# A nanobody interface on a nuclear transport factor 2 family protein

The surface covered by the nanobody was largely helical, with nonpolar side chains lying among polar and charged ones. It belonged to a nuclear transport factor 2 family protein from Sphingobacterium, possibly a single domain of it. All structures and outcomes described here were computed by structure prediction, and none was measured in an assay.

Target sequence: MTTMNYSIAIIQAIHTFVNAADTRNTFVLAAVMHDAYQNIQDGFFEQKGIFIFSKTRYIELIETKRFGGSPRTIKIESIDERGNIAIAKVILESELLHFSSNITLVNENSEWKILYNVPSIRKKS

Starting nanobody: EVQLVESGGGLVQTGDSLRLSCAASGSTSGISQWAWFRQAPGKQRELVARVSSSGSTFYADFAKVRFTISRDTAKQTVYLQMSSLRPEDTAVYYCAVLVRGKAYWGQGTQVTVSS

Here is the predicted structure of the unmutated complex.
């Protein structure tokens, strides 16, 4: 078991973000996301290109079952913490999908919130 | 800024019905979801029901049969109709809304169900 020395609050914010999306808990999800949140990904289902989803759009995709709703395991590979900004490399796995995500967090008013999520998503073989 | 005021709580007996109301005021444009949560003593706050601005509803398993969420959009009001109340429904019931991804909460209304 690898021991991590990263801030507990950052780890908790990441887990809250992932678990809230997986359980479609839109009120908890909104609380852990920064108001300026952006989800930046290459591709959206069958469409190619860069897609950038705002906080409101991401929550809508969760609510309407376009995103989320499947349990994912969480492996935090690293956290680069620079004061009130953190960048985490996170591996997530569901039954069908593998996610390699860069997640940016910011600390404002003593709360860590998710600002960016940049997933690389592939189907599991 | 949105302000939420719950009403309709009280002391009732097992098997009774009760209707909770929540009126929203202030900057209510952009509300995308209306919800009721509850918190029993010593427990975490849990979702009871929510309804989106498009009319889609979601209920917790314990609420699916006995509770109904509805809206009056003209009055900016959401309701929770509770029937066949049980002692385990005793809790503070909170109204909540999402506005552009930000949650606003009421102060809660107590529901107590005696045996």
């Amino acid at each position: 078991m690898t021991t991590m020395n990263y801030s507990i609050a950052i780890i908790q914010a990441i887990h809250t973000f992932v678990n809230a999306a997986d359980t479609r808990n839109t009120f908890v999800l909104a609380a852990v996301m920064h108001d300026a949140y952006q989800n930046i990904q290459d591709g959206f289902f069958e469409q190619k290109g860069i897609f950038i989803f705002s906080k409101t759009r991401y929550i809508e995709l969760i609510e309407t079952k376009r995103f989320g709703g499947s349990p994912r395991t969480i492996k935090i590979e690293s956290i680069d913490e620079r004061g009130n900004i953190a960048i985490a490399k996170v591996i997530l796995e569901s039954e069908l999908l593998h996610f390699s995500s860069n997640i940016t967090l910011v600390n404002e008013n003593s709360e860590w919130k998710i600002l960016y999520n940049v997933p690389s998503i592939r189907k599991k073989s | 800024e949105v302000q939420l005021v719950e009403s309709g709580g009280g002391l009732v007996q097992t098997g009774d019905s009760l209707r909770l109301s929540c009126a929203a005021s202030g900057s209510t444009s952009g509300i995308s979801q209306w919800a009721w949560f509850r918190q029993a003593p010593g427990k975490q706050r849990e979702l009871v029901a929510r309804v989106s601005s498009s009319g889609s509803t979601f209920y917790a398993d314990f609420a699916k049969v006995r509770f109904t969420i509805s809206r009056d959009t003209a009055k900016q009001t959401v309701y929770l109709q509770m029937s066949s109340l049980r002692p385990e429904d005793t809790a503070v019931y909170y109204c909540a809304v999402l506005v552009r991804g930000k949650a606003y909460w009421g102060q809660g209304t107590q529901v107590t169900v005696s045996s």

Residues are numbered sequentially along each chain, not by an antibody scheme. Mutations always refer to the binder, and each step was built on and compared with the running best.

## CDR3 and the target helices

The first step, G101F, replaced a CDR3 glycine whose backbone hydrogen-bonded to target Lys55. Computed binding went up, and the mutation was kept. The new ring lay against target Thr56, Ile59, Glu60 and Glu63. The pose also shifted, bringing framework Phe37, Gln39 and Gln44 to target Ala31, Ser110 and Ala9, respectively, while contacts with target Thr26 were lost. The gain may have reflected both added coverage and this reseating.

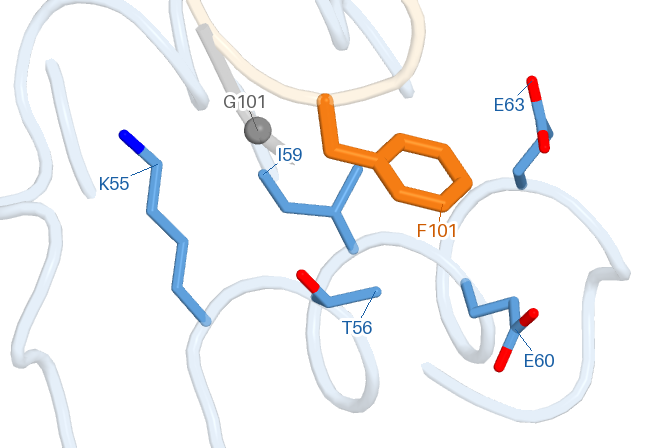
G101F beside target Lys55, Thr56, Ile59, Glu60 and Glu63, with the old side chain in gray, the new in orange and target residues in blue. Dashes in these pictures mark polar contacts in a single prediction; the text counts only contacts that most of the models share.

W34L+L98I altered a CDR1 tryptophan that only grazed target Phe27 and a CDR3 leucine that rested against it. The variant ranked far lower and was discarded. It could not be placed reliably on the target, so neither mutation could be singled out.

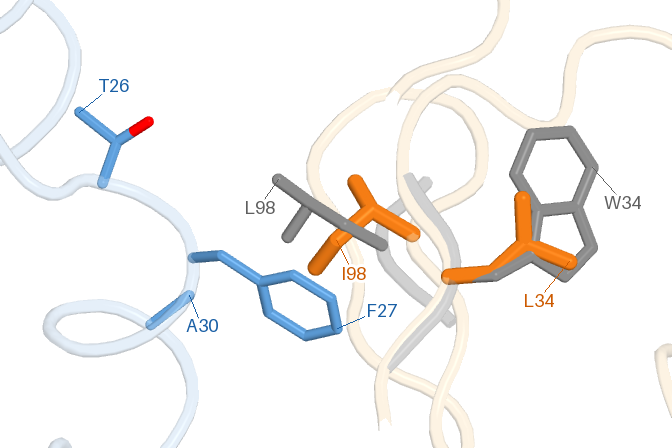
W34L+L98I laid onto the earlier pose, near target Thr26, Phe27 and Ala30.

L98K+A103V changed the same leucine and a CDR3 alanine touching target Ala31. The pair came out ahead in the prediction and was carried forward. Lys98 kept the contact with target Phe27 and formed a salt bridge to Glu63, while Val103 reached Phe27, Ala30 and Ala31. Binder Phe101 lost its contact with Glu63. Lysine's hydrocarbon stem and charged tip plausibly suited a ring beside an acid, and valine a small nonpolar patch, but their contributions were not separated.

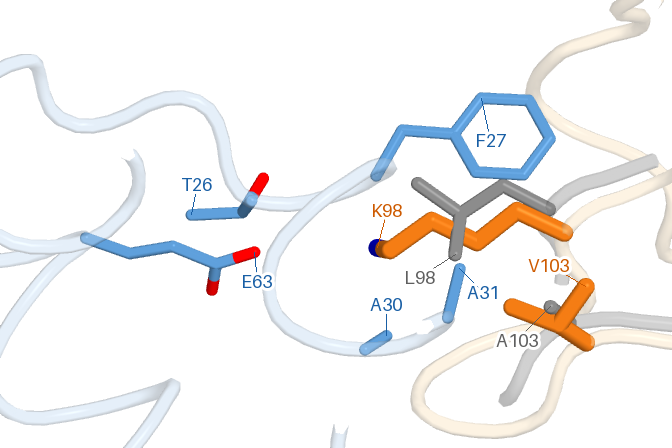
L98K+A103V with target Thr26, Phe27, Ala30, Ala31 and Glu63.

K98L+F101G removed the lysine bridging to target Glu63 and the ring covering Thr56, Ile59 and Glu60. A large predicted loss followed, and the running best stood. Leu98 still met target Phe27 but could not pair with the acid, and Gly101 only skimmed the surface. Together, these deficits probably loosened the hold of CDR3.

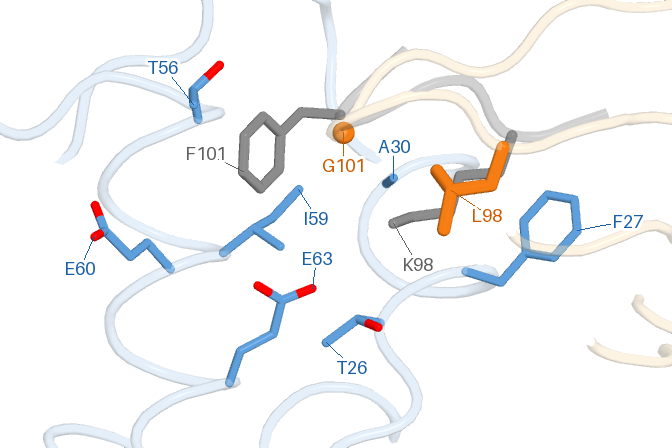
K98L+F101G with target Thr26, Phe27, Ala30, Thr56, Ile59, Glu60 and Glu63.

## The residues around target Phe27

R50I replaced a CDR2 arginine that hydrogen-bonded to target Asn25 and leaned on Phe27. The design ranked higher and became the running best. Ile50 retained only the Phe27 contact, and binder Lys98 now also touched target Thr26. Removing a long, charged side chain from beside the ring may have been worth more than the hydrogen bond.

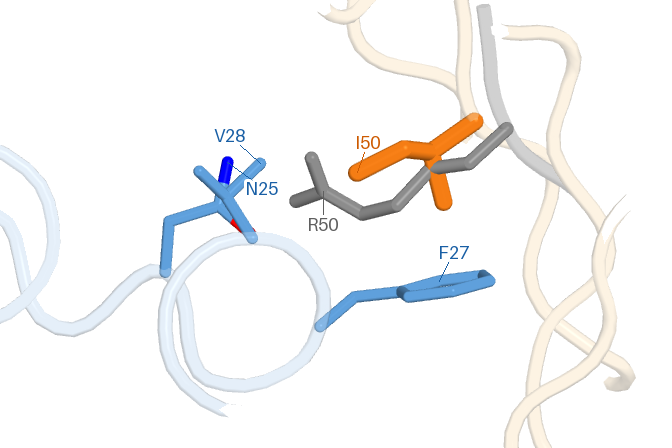
R50I beside target Asn25, Phe27 and Val28.

Q33I changed a CDR1 glutamine that also lay against target Phe27. Computed binding went down, so glutamine stayed. Isoleucine touched the same ring, and the contacts did not explain the loss.

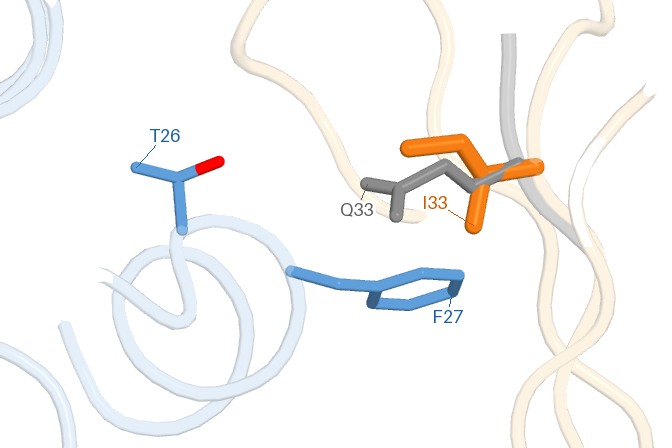
Q33I near target Thr26 and Phe27.

Q33I+W34M combined that mutation with replacement of the tryptophan at the margin of target Phe27. This too came out behind in the prediction and was dropped. Ile33 met the ring and Met34 scarcely reached it. Since Q33I alone had ranked lower, methionine offered no evident rescue.

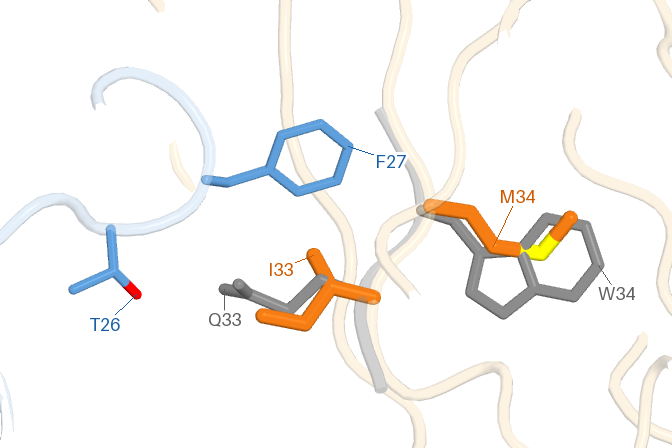
Q33I+W34M near target Thr26 and Phe27.

I50S+A96F changed two residues in contact with target Phe27, one in CDR2 and one in CDR3. The result was a predicted loss, and neither was kept. The nanobody adopted a different pose, with Ser50 against target Ile8 and Phe96 against Ile8 and Ile11. Shrinking one wall around Phe27 while enlarging another may have spoiled the original fit.

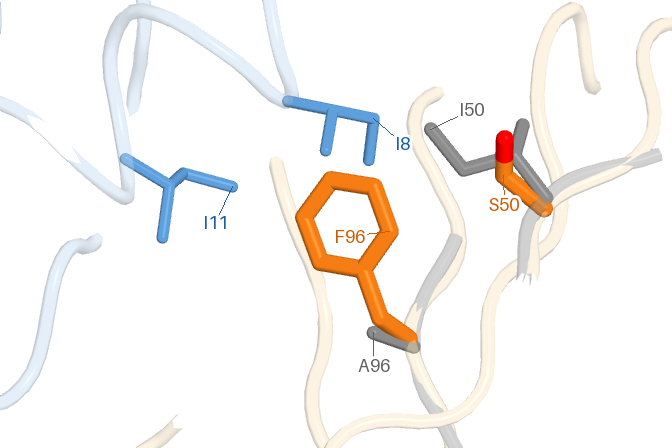
I50S+A96F near target Ile8 and Ile11, with the old binder laid onto the new pose.

## CDR3 and its neighbours

F101G, now made alone, removed the ring from target Thr56, Ile59 and Glu60. The variant ranked lower and was set aside. Gly101 only brushed target Ala30, Lys55 and Ile59, and binder Lys98 exchanged its packing against Thr26 for a hydrogen bond. A side chain at 101 therefore seemed useful. The larger loss with K98L+F101G suggested that Lys98 also contributed, although that step preceded R50I.

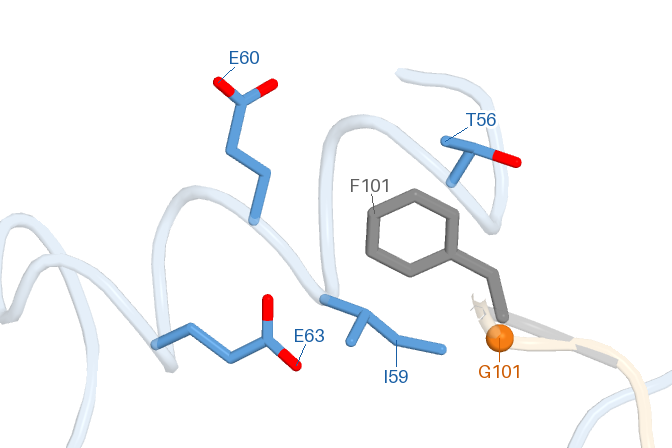
F101G opposite target Thr56, Ile59, Glu60 and Glu63.

A96L enlarged the CDR3 alanine adjoining target Phe27. Computed binding fell sharply, and alanine was retained. Leu96 still touched the ring, but framework Phe37 lost contact with it, and framework Trp105 with target Ala31. The extra bulk probably held the surfaces apart, consistent with the changed pose of the Phe96 variant.

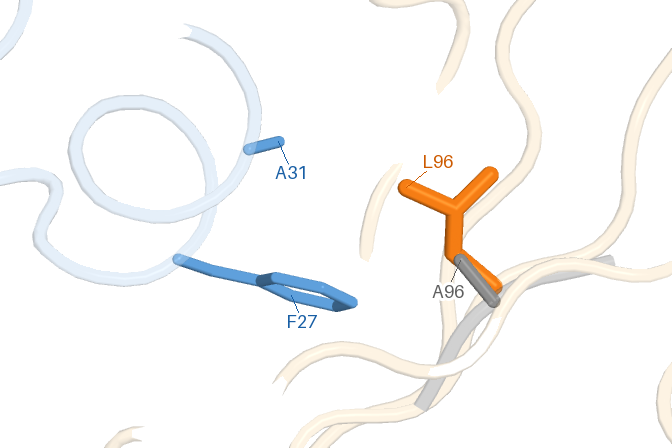
A96L beside target Phe27 and Ala31.

F101S put a small polar residue in place of the ring lying across target Thr56, Ile59 and Glu60. The prediction was essentially unchanged, and the running best remained. Ser101 touched Thr56 and Ile59 and hydrogen-bonded to Thr56, perhaps offsetting the lost coverage. An aromatic ring was apparently not required.

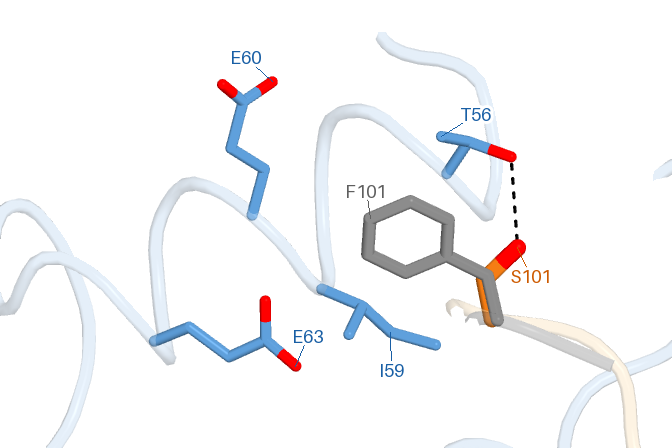
F101S opposite target Thr56, Ile59, Glu60 and Glu63.

F101Y+V103L added a hydroxyl to that ring and lengthened the valine touching target Phe27, Ala30 and Ala31. The pair ranked lower and was not retained. Tyr101 additionally reached target Glu63 and Leu103 kept valine's partners, but framework Gln44 lost contact with target Ala13. Added bulk at either position may have disturbed the seating.

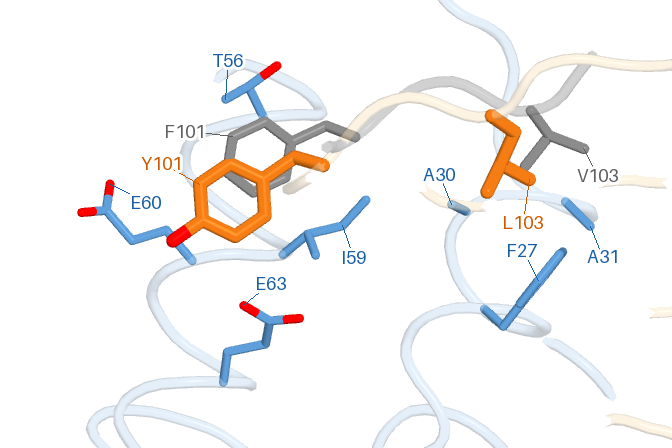
F101Y+V103L with target Phe27, Ala30, Ala31, Thr56, Ile59, Glu60 and Glu63.

I50V+F101A trimmed both the isoleucine against target Phe27 and the ring over Thr56, Ile59 and Glu60. Computed binding declined, and both original residues stayed. Val50 still met Phe27, while Ala101 touched Thr56 and Ile59 without serine's hydrogen bond. Thinner packing at either site could have accounted for the loss.

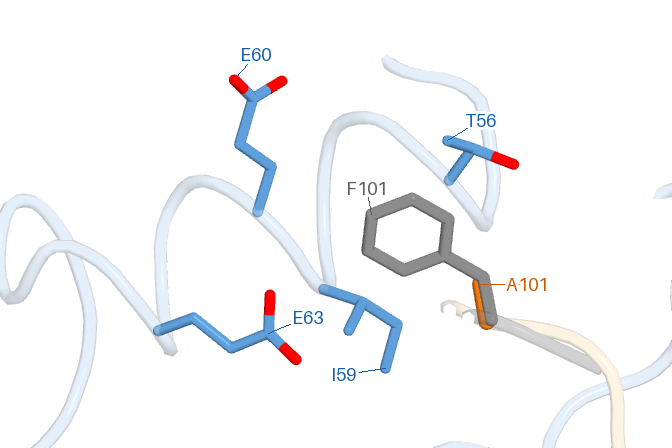
F101A, from the paired mutation, opposite target Thr56, Ile59, Glu60 and Glu63.

K102Y replaced the CDR3 lysine that formed a salt bridge with target Asp35. The variant ranked about level and was not adopted. Tyr102 rested against Asp35 and Thr56, suggesting that the charge pair was either minor or replaceable by packing.

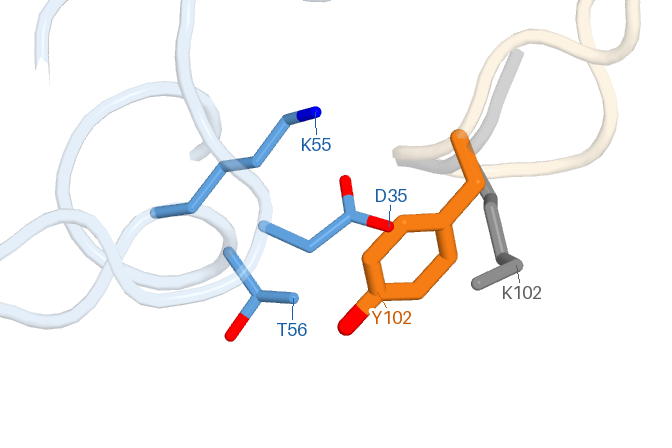
K102Y near target Asp35, Lys55 and Thr56.

W34K+F101L changed the tryptophan grazing target Phe27 and the ring spanning Thr56, Ile59 and Glu60. Computed binding held steady, leaving the running best in place. Lys34 remained peripheral, and Leu101 covered Thr56 and Ile59, which appeared sufficient. Tolerance of lysine at 34 hinted, without proof, that L98I had caused the earlier loss with W34L+L98I.

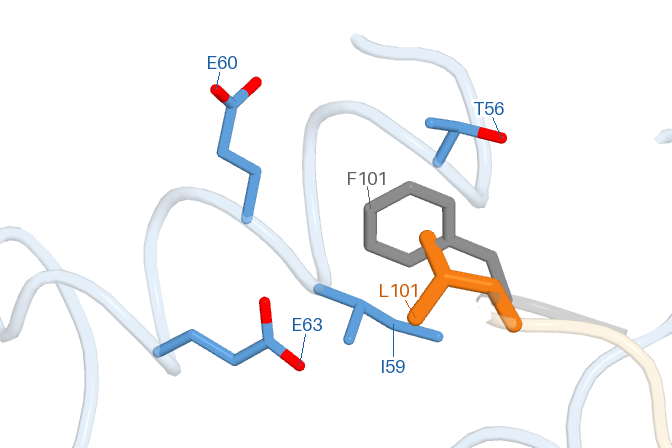
F101L, from the paired mutation, opposite target Thr56, Ile59, Glu60 and Glu63.

V103K introduced a charge where valine met target Phe27, Ala30 and Ala31. The design came out far behind in the prediction and was discarded. No reliable binding arrangement emerged, probably because this nonpolar patch offered neither room nor a partner for a long, charged side chain.

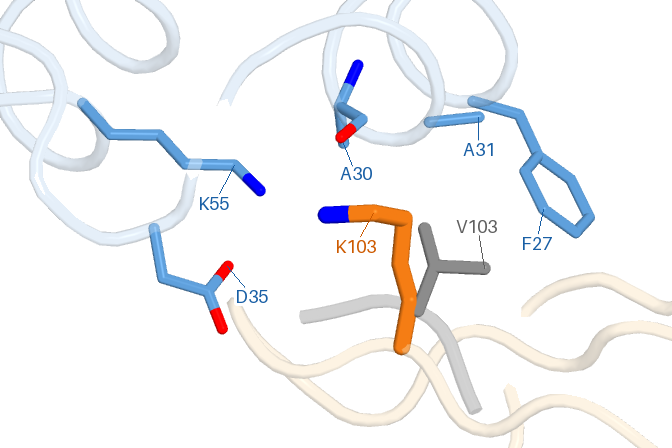
V103K laid onto the earlier pose, near target Phe27, Ala30, Ala31, Asp35 and Lys55.

I50H+F101H placed histidines at the position adjoining target Phe27 and the one facing Thr56, Ile59 and Glu60. There was no clear predicted change, and the pair was not taken up. His50 touched Phe27 and hydrogen-bonded to target Asn25, while His101 covered Thr56 and Ile59. Both sites seemed to accept a compact polar ring, although opposing effects could have cancelled.

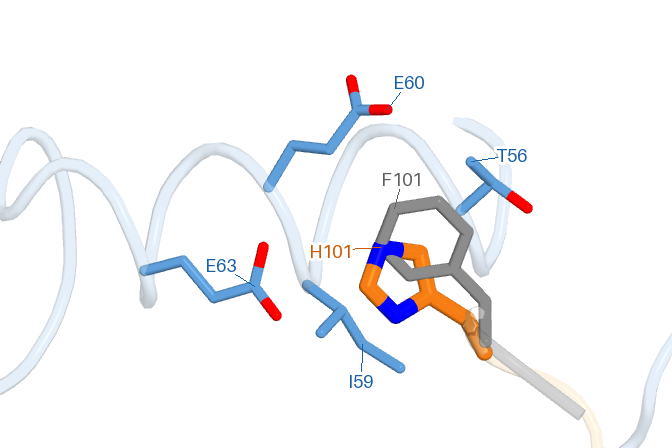
F101H, from the paired mutation, opposite target Thr56, Ile59, Glu60 and Glu63.

## The assembled interface

The best design overall carried R50I+L98K+G101F+A103V. It ranked far higher than the starting nanobody, and its interface was predicted with confidence.

Final nanobody: EVQLVESGGGLVQTGDSLRLSCAASGSTSGISQWAWFRQAPGKQRELVAIVSSSGSTFYADFAKVRFTISRDTAKQTVYLQMSSLRPEDTAVYYCAVKVRFKVYWGQGTQVTVSS

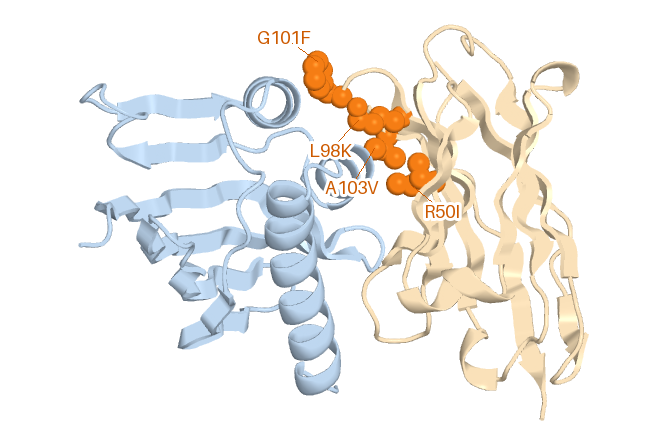
The final complex, with the target in pale blue, the binder in pale orange and side chains differing from the start as orange spheres.

The predictions favored a close enclosure of target Phe27, formed by binder residues 33, 35, 37, 50, 96, 98 and 103. This worked best with a small alanine at 96, a compact nonpolar valine at 103 and glutamine rather than isoleucine at 33. Position 50 preferred isoleucine to arginine and appeared to tolerate histidine. Lysine at 98, lying along the ring and pairing with target Glu63, belonged to the top-ranked combination, though it was never tested alone.

At 101, the predictions favored coverage of target Thr56 and Ile59. Phenylalanine or a hydrogen-bonding serine served, as did leucine and histidine in paired mutations. Positions 34 and 102 seemed more permissive. The framework completed the modelled interface, with Gln39 and Gln44 hydrogen-bonding to the target backbone and Arg45 pairing with target Glu111, but these residues were not varied.

The clearest changes to avoid, according to the predictions, were bulk at 96, lysine at 103 and glycine at 101, especially when Lys98 was also removed.